Interviewer: The target is a DUF4174 domain-containing protein from Lentimicrobium, possibly just one domain of it: MKALVFVFLIIFYSGMNGIAQNRIQGWNTEKITSIQVELTSPDSETEIYIFNTKQDIDTIISFLKNIDFRELNGNSIDAEVQKNNWKCKIVFQGQRDQVYLYKKSGCVGKTSFLIDDNVIENFRIMVEELLSKAQ

The starting design is an 86-residue minibinder: DNMTIDVTRLSPTRFRMVVRFDDGREIRFEIGANNIKIREPSEFGFTKNGDDTFTLTGDISEDLQQATADAVEATLAEAQAAAAAQ

Predicted starting complex, target first:
């Protein structure tokens, strides 16, 4: 009985992680016709980027699909760390859920997650690379 | 109801557009066929709509909001035409 319950909990836990990781992977990306990226610096200056080509949209979605969104599990996020770092808001035409990226956390729709510290910096680098390729 | 719009060609297919309002606030656009970069004060809200039109919100008159959105649309169309000619 204990071994059977243990196997059941592992399967259940794996399913829950799969659901969290599949949030963006379940989107109908064919309906997404543009992406608006709003990056706010620690100095509170906001830069907005609008991408409207399939190639750029697919690149951004691929990045987001590879983020390891982990459950908070009661963890708190230091507001001072959030205040003193970059903030990112991502809006899609054709998808209702928005994505937010912060230093140590992110949101997909109304659900918050922990993310790696390097995600927002790597996202910023990718956005700048897309802009440089557009001439 | 006064604003100025300064458009400068950065490359064959990319433009800088600076919108300045009477109160000294400004919005800076870099407009290319493939993407748009915007730098704006946090009280404004610039958004692309689903029909390739744009909306600006903020503490300015509706006429200036519309004039700004129309200017971006026209400049984007010019950037797209230039890109297609290459």
């Amino acid at each position: 009985m204990k071994a059977l319950v243990f196997v059941f909990l592992i399967i259940f836990y794996s399913g829950m992680n799969g659901i969290a990781q599949n949030r963006i992977q379940g989107w109908n990306t064919e309906k997404i016709t543009s992406i608006q990226v709003e990056l706010t610096s620690p100095d509170s200056e906001t830069e907005i980027y609008i991408f409207n080509t399939k190639q750029d949209i697919d690149t951004i979605i691929s990045f987001l699909k590879n983020i390891d969104f982990r459950e908070l599990n009661g963890n708190s996020i230091d507001a001072e760390v959030q205040k003193n770092n970059w903030k990112c808001k991502i809006v899609f035409q054709g998808q209702r859920d928005q994505v937010y990226l912060y230093k140590k956390s992110g949101c997909v729709g109304k659900t918050s997650f922990l993310i790696d510290d390097n995600v927002i910096e790597n996202f910023r680098i990718m956005v700048e690379e897309l802009l440089s390729k557009a001439q | 109801d006064n604003m100025t719009i300064d458009v400068t060609r950065l490359s064959p297919t990319r433009f800088r557009m600076v919108v300045r309002f009477d109160d000294g606030r400004e919005i800076r656009f870099e407009i290319g066929a493939n993407n748009i970069k915007i730098r704006e004060p946090s009280e404004f809200g610039f958004t692309k709509n689903g029909d390739d039109t744009f909306t600006l919100t903020g503490d300015i008159s509706e006429d200036l909001q519309q004039a700004t959105a129309d200017a971006v649309e026209a400049t984007l169309a010019e950037a797209q035409a230039a890109a297609a000619a290459q």

How does it sit?

Designer: Its fourth strand pairs with the target strand running through Thr46, Ile48 and Ile50. From its fifth strand, Phe46 and Lys48 pack on target Ile50 and hydrogen-bond to target Gln36. All structures and changes in binding here are computed, not measured.

Interviewer: Each trial is compared with the reference, the best design so far. What does A33T do?

Designer: It is predicted to be damaging. Either loop residue only grazes target Asn52, but binder Glu40 and Lys48 lose hydrogen bonds, perhaps through a shift in pose.

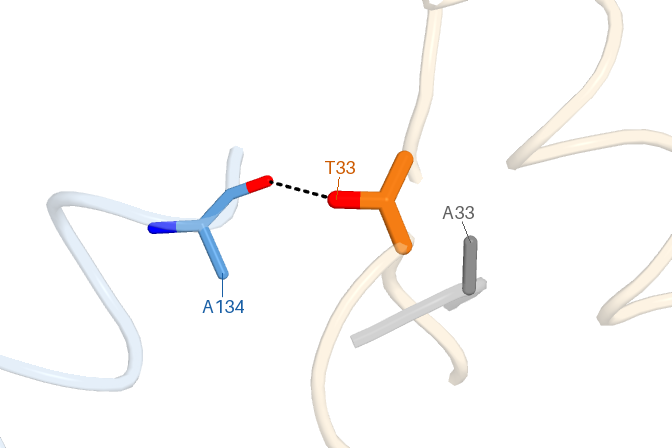
A33T near target Ala134, with the old side chain gray, the new one orange and target residues blue. In every panel, a dashed line is a polar contact in that particular model; the text goes by what most predictions agree on, which may be fewer bonds.

Interviewer: And T13A, R39Q and F54H together?

Designer: The modelled interaction gets much weaker, with no reliable pose. Glutamine cannot keep binder Arg39's salt bridges to target Glu45 and Glu47. That is a plausible cause, since the other two residues made little contact, but it isn't isolated.

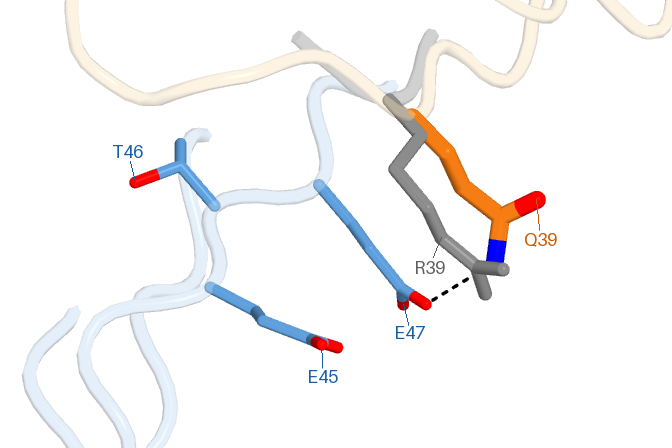
R39Q beside target Glu45, Thr46 and Glu47.

Interviewer: What about N34D, in the loop before strand four?

Designer: It is predicted to be highly advantageous and becomes the reference. Aspartate keeps asparagine's backbone bond to target Asn52 and its packing on Thr53, so the contacts don't explain the gain.

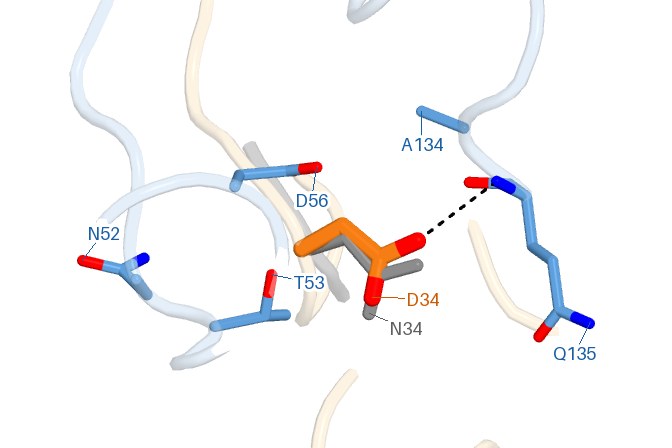
N34D with target Asn52, Thr53, Asp56, Ala134 and Gln135.

Interviewer: Suppose D34N reverses that, alongside I36M and N49S.

Designer: The modelled interaction gets stronger, and all three carry forward. Binder Met36, on strand four, adds packing on target Ile50, which its longer, flexible side chain may reach more easily. Binder Lys37 gains a salt bridge to target Glu128 and packing on Leu131. Binder Asn34 keeps the same contacts, and Ser49 has no steady ones. This trial alone cannot assign the credit.

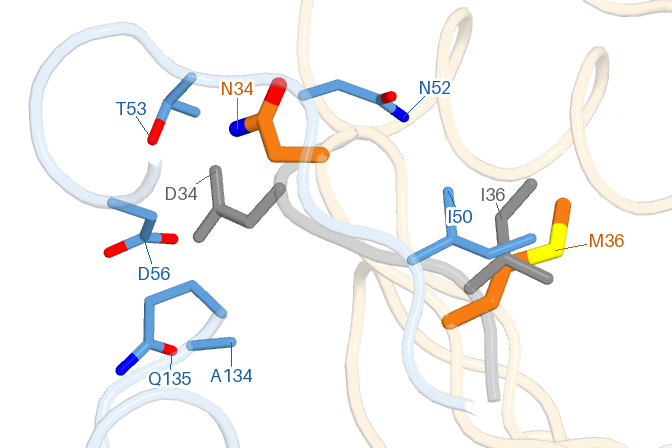
D34N and I36M with target Ile50, Asn52, Thr53, Asp56, Ala134 and Gln135.

Interviewer: How does P41A fare, at the end of strand four?

Designer: It is predicted to be damaging. Proline only brushes target Ser44, but without it binder Ser42 loses its backbone bond there, and binder Arg39 cedes its salt bridge with target Glu47 to Lys37. The rigid ring may hold this end of the strand in position.

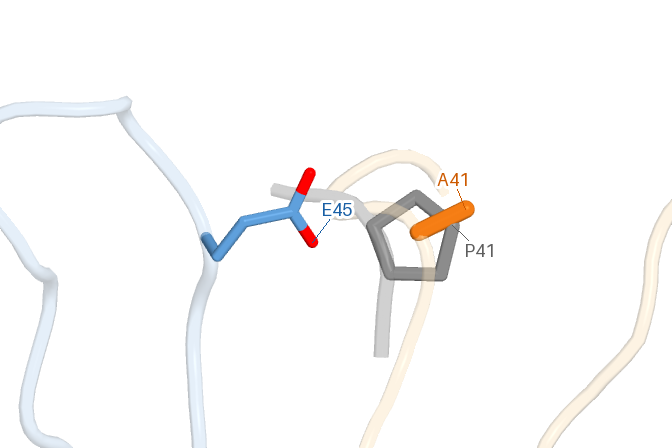
P41A near target Glu45.

Interviewer: And its neighbour, with E40L?

Designer: That mutation is predicted to be advantageous, giving a new reference. Leucine keeps the backbone bond to target Thr46 and the packing on Ile48, and now packs on Thr46 too. A nonpolar side chain probably suits that surface better than a carboxylate.

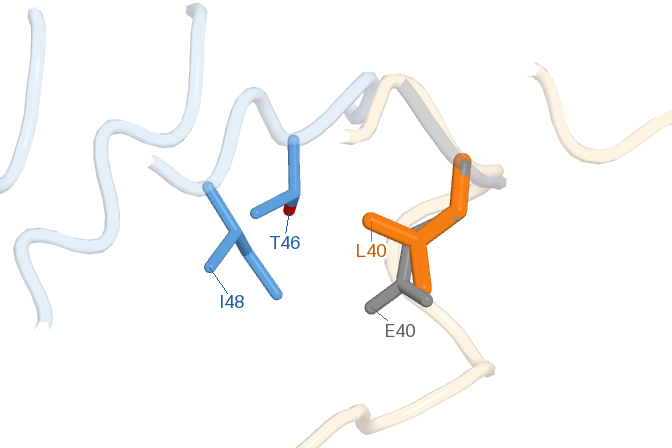
E40L beside target Thr46 and Ile48.

Interviewer: What if L40I follows?

Designer: It is predicted to be tolerated, with no clear gain, so leucine stays. Isoleucine makes the same contacts with target Thr46 and Ile48, suggesting that nonpolar bulk matters more than branching.

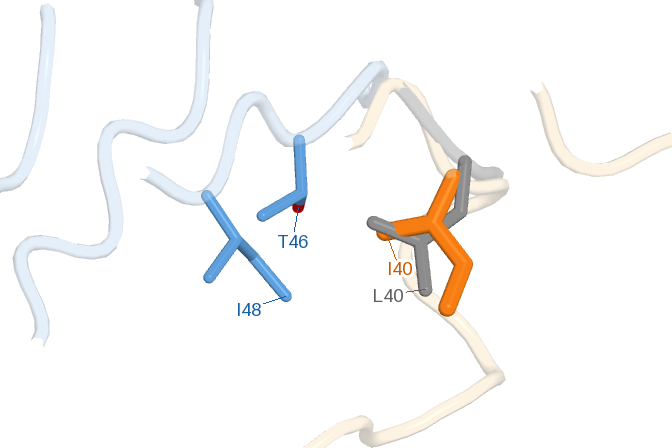
L40I beside target Thr46 and Ile48.

Interviewer: What does N34D do in this background?

Designer: The modelled interaction is essentially unchanged, and asparagine stays. Contacts with target Asn52 and Thr53 again persist. The earlier gain doesn't recur, so it cannot be read as a general preference for negative charge.

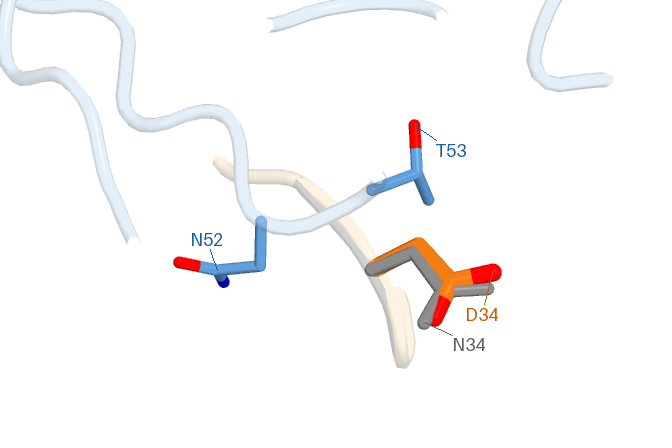
N34D beside target Asn52 and Thr53.

Interviewer: Take S42L, K48G and F54W together.

Designer: They are predicted to be severely damaging. Binder Lys48 had packed on target Ser34, Ile50 and Gln93 and hydrogen-bonded to Gln36, Gln93 and Asn52; glycine merely grazes Gln36. In the binder loop, Leu42 loses serine's hydrogen bonds to target Ser44. Binder Trp54, like phenylalanine, hardly reaches target Ile50. Either set of losses could be responsible.

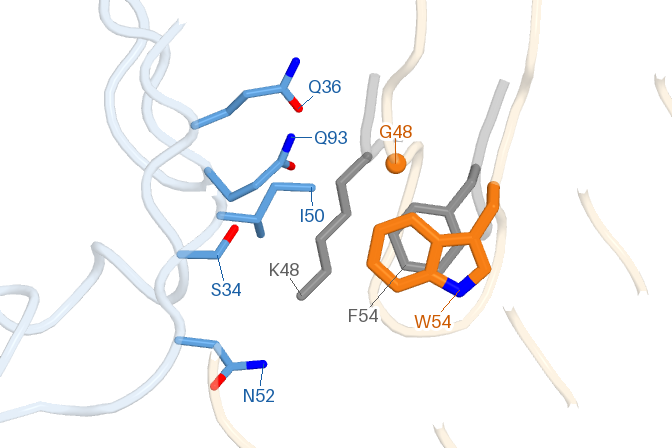
K48G and F54W with target Ser34, Gln36, Ile50, Asn52 and Gln93.

Interviewer: How about I38V, midway along strand four?

Designer: The prediction is that it is tolerated, and the reference stands. The shorter valine keeps its backbone bond and packing with target Ile48 but no longer packs on Ile50. Binder Phe54 picks up that contact, which may compensate.

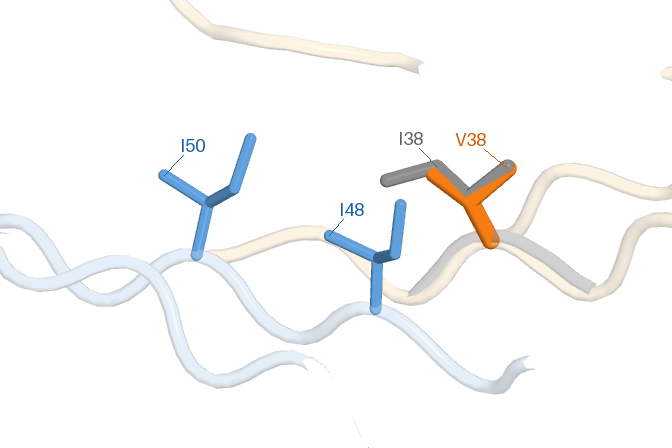
I38V beside target Ile48 and Ile50.

Interviewer: And M36I alone?

Designer: The modelled interaction gets weaker. The backbone bond to target Ile50 survives, but the packing on it disappears. This isolates methionine's advantage over isoleucine and suggests that it contributed to the earlier combined gain.

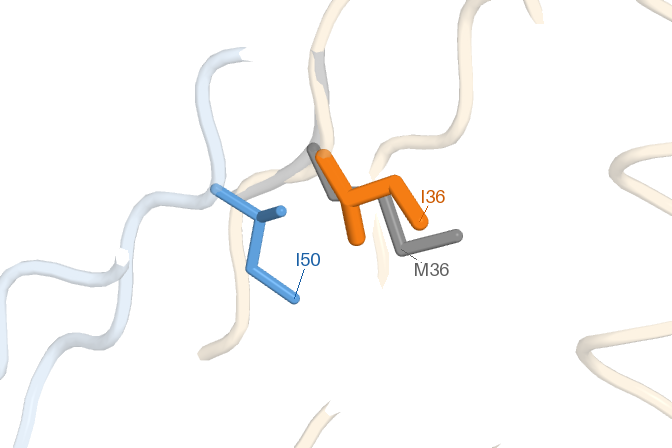
M36I beside target Ile50.

Interviewer: What comes of M36F, R39K and L40K?

Designer: This set is predicted to be very damaging. Binder Phe36 still packs on target Ile50. Binder Lys39 packs on target Glu47 but lacks arginine's salt bridge to it, and Lys40 keeps leucine's contacts while bringing a charge near target Ile48. Either lysine might be costly, though the three effects can't be separated.

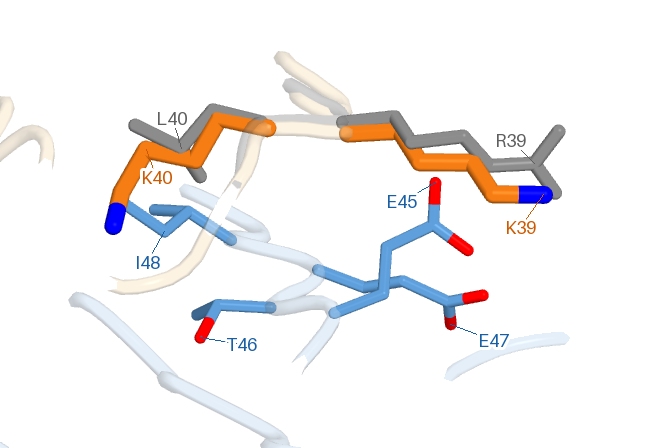
L40K and R39K with target Glu45, Thr46, Glu47 and Ile48.

Interviewer: And L40R, P41A and K48F?

Designer: A much weaker modelled interaction results. Binder Arg40 loses the backbone bond to target Thr46 and the packing on Thr46 and Ile48. Binder Phe48 packs on target Ile50 and Asn52, but its backbone bonds to Ser34 instead of Gln36 and Gln93. The pose seems to shift, and P41A was already unfavorable alone.

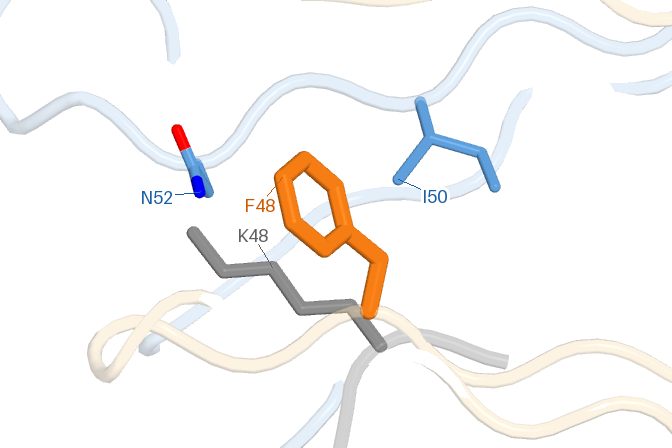
K48F near target Ile50 and Asn52, with the old binder laid onto the new pose.

Interviewer: What about M36Q, F46Y and S49T?

Designer: Together they are predicted to be strongly damaging. Binder Gln36 and Tyr46 both pack on target Ile50, while Lys48 loses that contact and Thr49 makes no steady one. A polar amide may suit Ile50 poorly, but the contacts don't explain so large a drop.

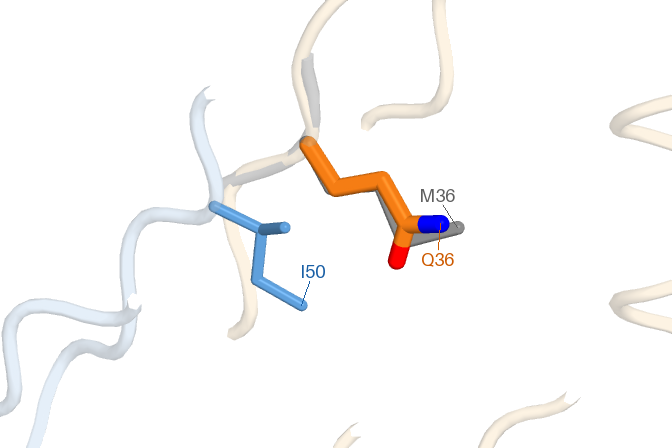
M36Q beside target Ile50.

Interviewer: How do E30D, K37R and K48L fare?

Designer: The modelled interaction becomes far weaker. Binder Asp30, on strand three, loses only a glancing contact with target Gln135. Binder Arg37 keeps lysine's contacts and adds a salt bridge to target Glu47. Binder Leu48 retains its backbone bonds and packing on target Ile50, but loses the packing on Ser34 and Gln93 and the hydrogen bond to Asn52. Losing lysine's reach and polar tip is a possible cause, though unproven.

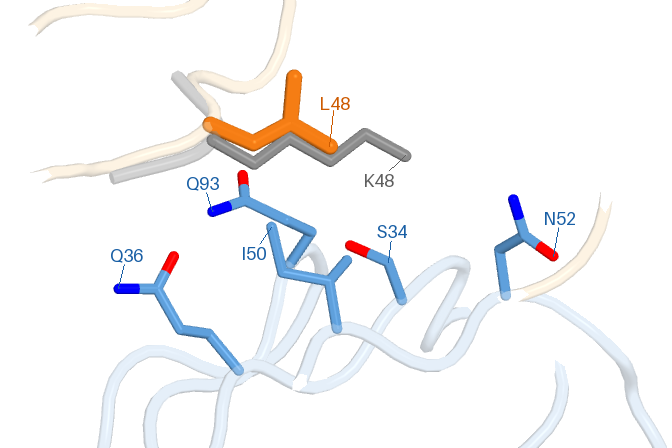
K48L with target Ser34, Gln36, Ile50, Asn52 and Gln93.

Interviewer: And R14T, on strand two?

Designer: It is predicted to be tolerated, and the reference is kept. Threonine gives up arginine's hydrogen bond and packing with target Gln135, so those contacts appear dispensable.

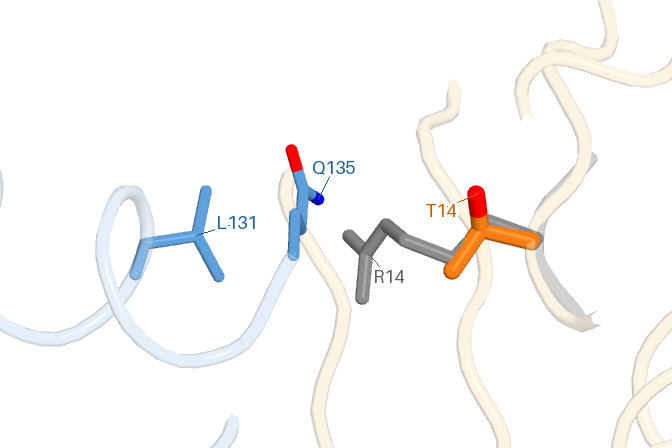
R14T near target Leu131 and Gln135.

Interviewer: Which design comes out best overall?

Designer: The one carrying I36M, E40L and N49S, with a confidently modelled interface and much stronger predicted binding than the start: DNMTIDVTRLSPTRFRMVVRFDDGREIRFEIGANNMKIRLPSEFGFTKSGDDTFTLTGDISEDLQQATADAVEATLAEAQAAAAAQ

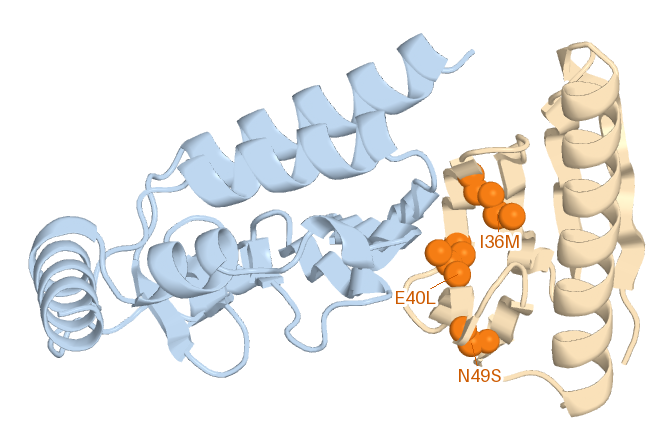
The whole final complex, with the target pale blue, the binder pale orange and side chains that differ from the start as orange spheres.

Interviewer: What does this target want from a binder?

Designer: The predictions favor a strand whose backbone pairs with target Thr46, Ile48 and Ile50, with nonpolar side chains covering them. On the binder, that means methionine at 36, isoleucine or valine at 38, and leucine or isoleucine at 40, followed by Pro41. Position 34 accepts asparagine or aspartate.

Between the nonpolar residues, the best design has Lys37 and Arg39 pairing with target Glu128 and Glu47. Binder Ser42 hydrogen-bonds to target Ser44, and binder Lys48 reaches from target Ile50 to Asn52 and Gln93. The predictions favor keeping these four, although each was replaced only alongside other mutations.

They argue against threonine at binder position 33, isoleucine at 36 and alanine at 41. Charge at 40 also looks best avoided, with firmer evidence against glutamate than against lysine or arginine.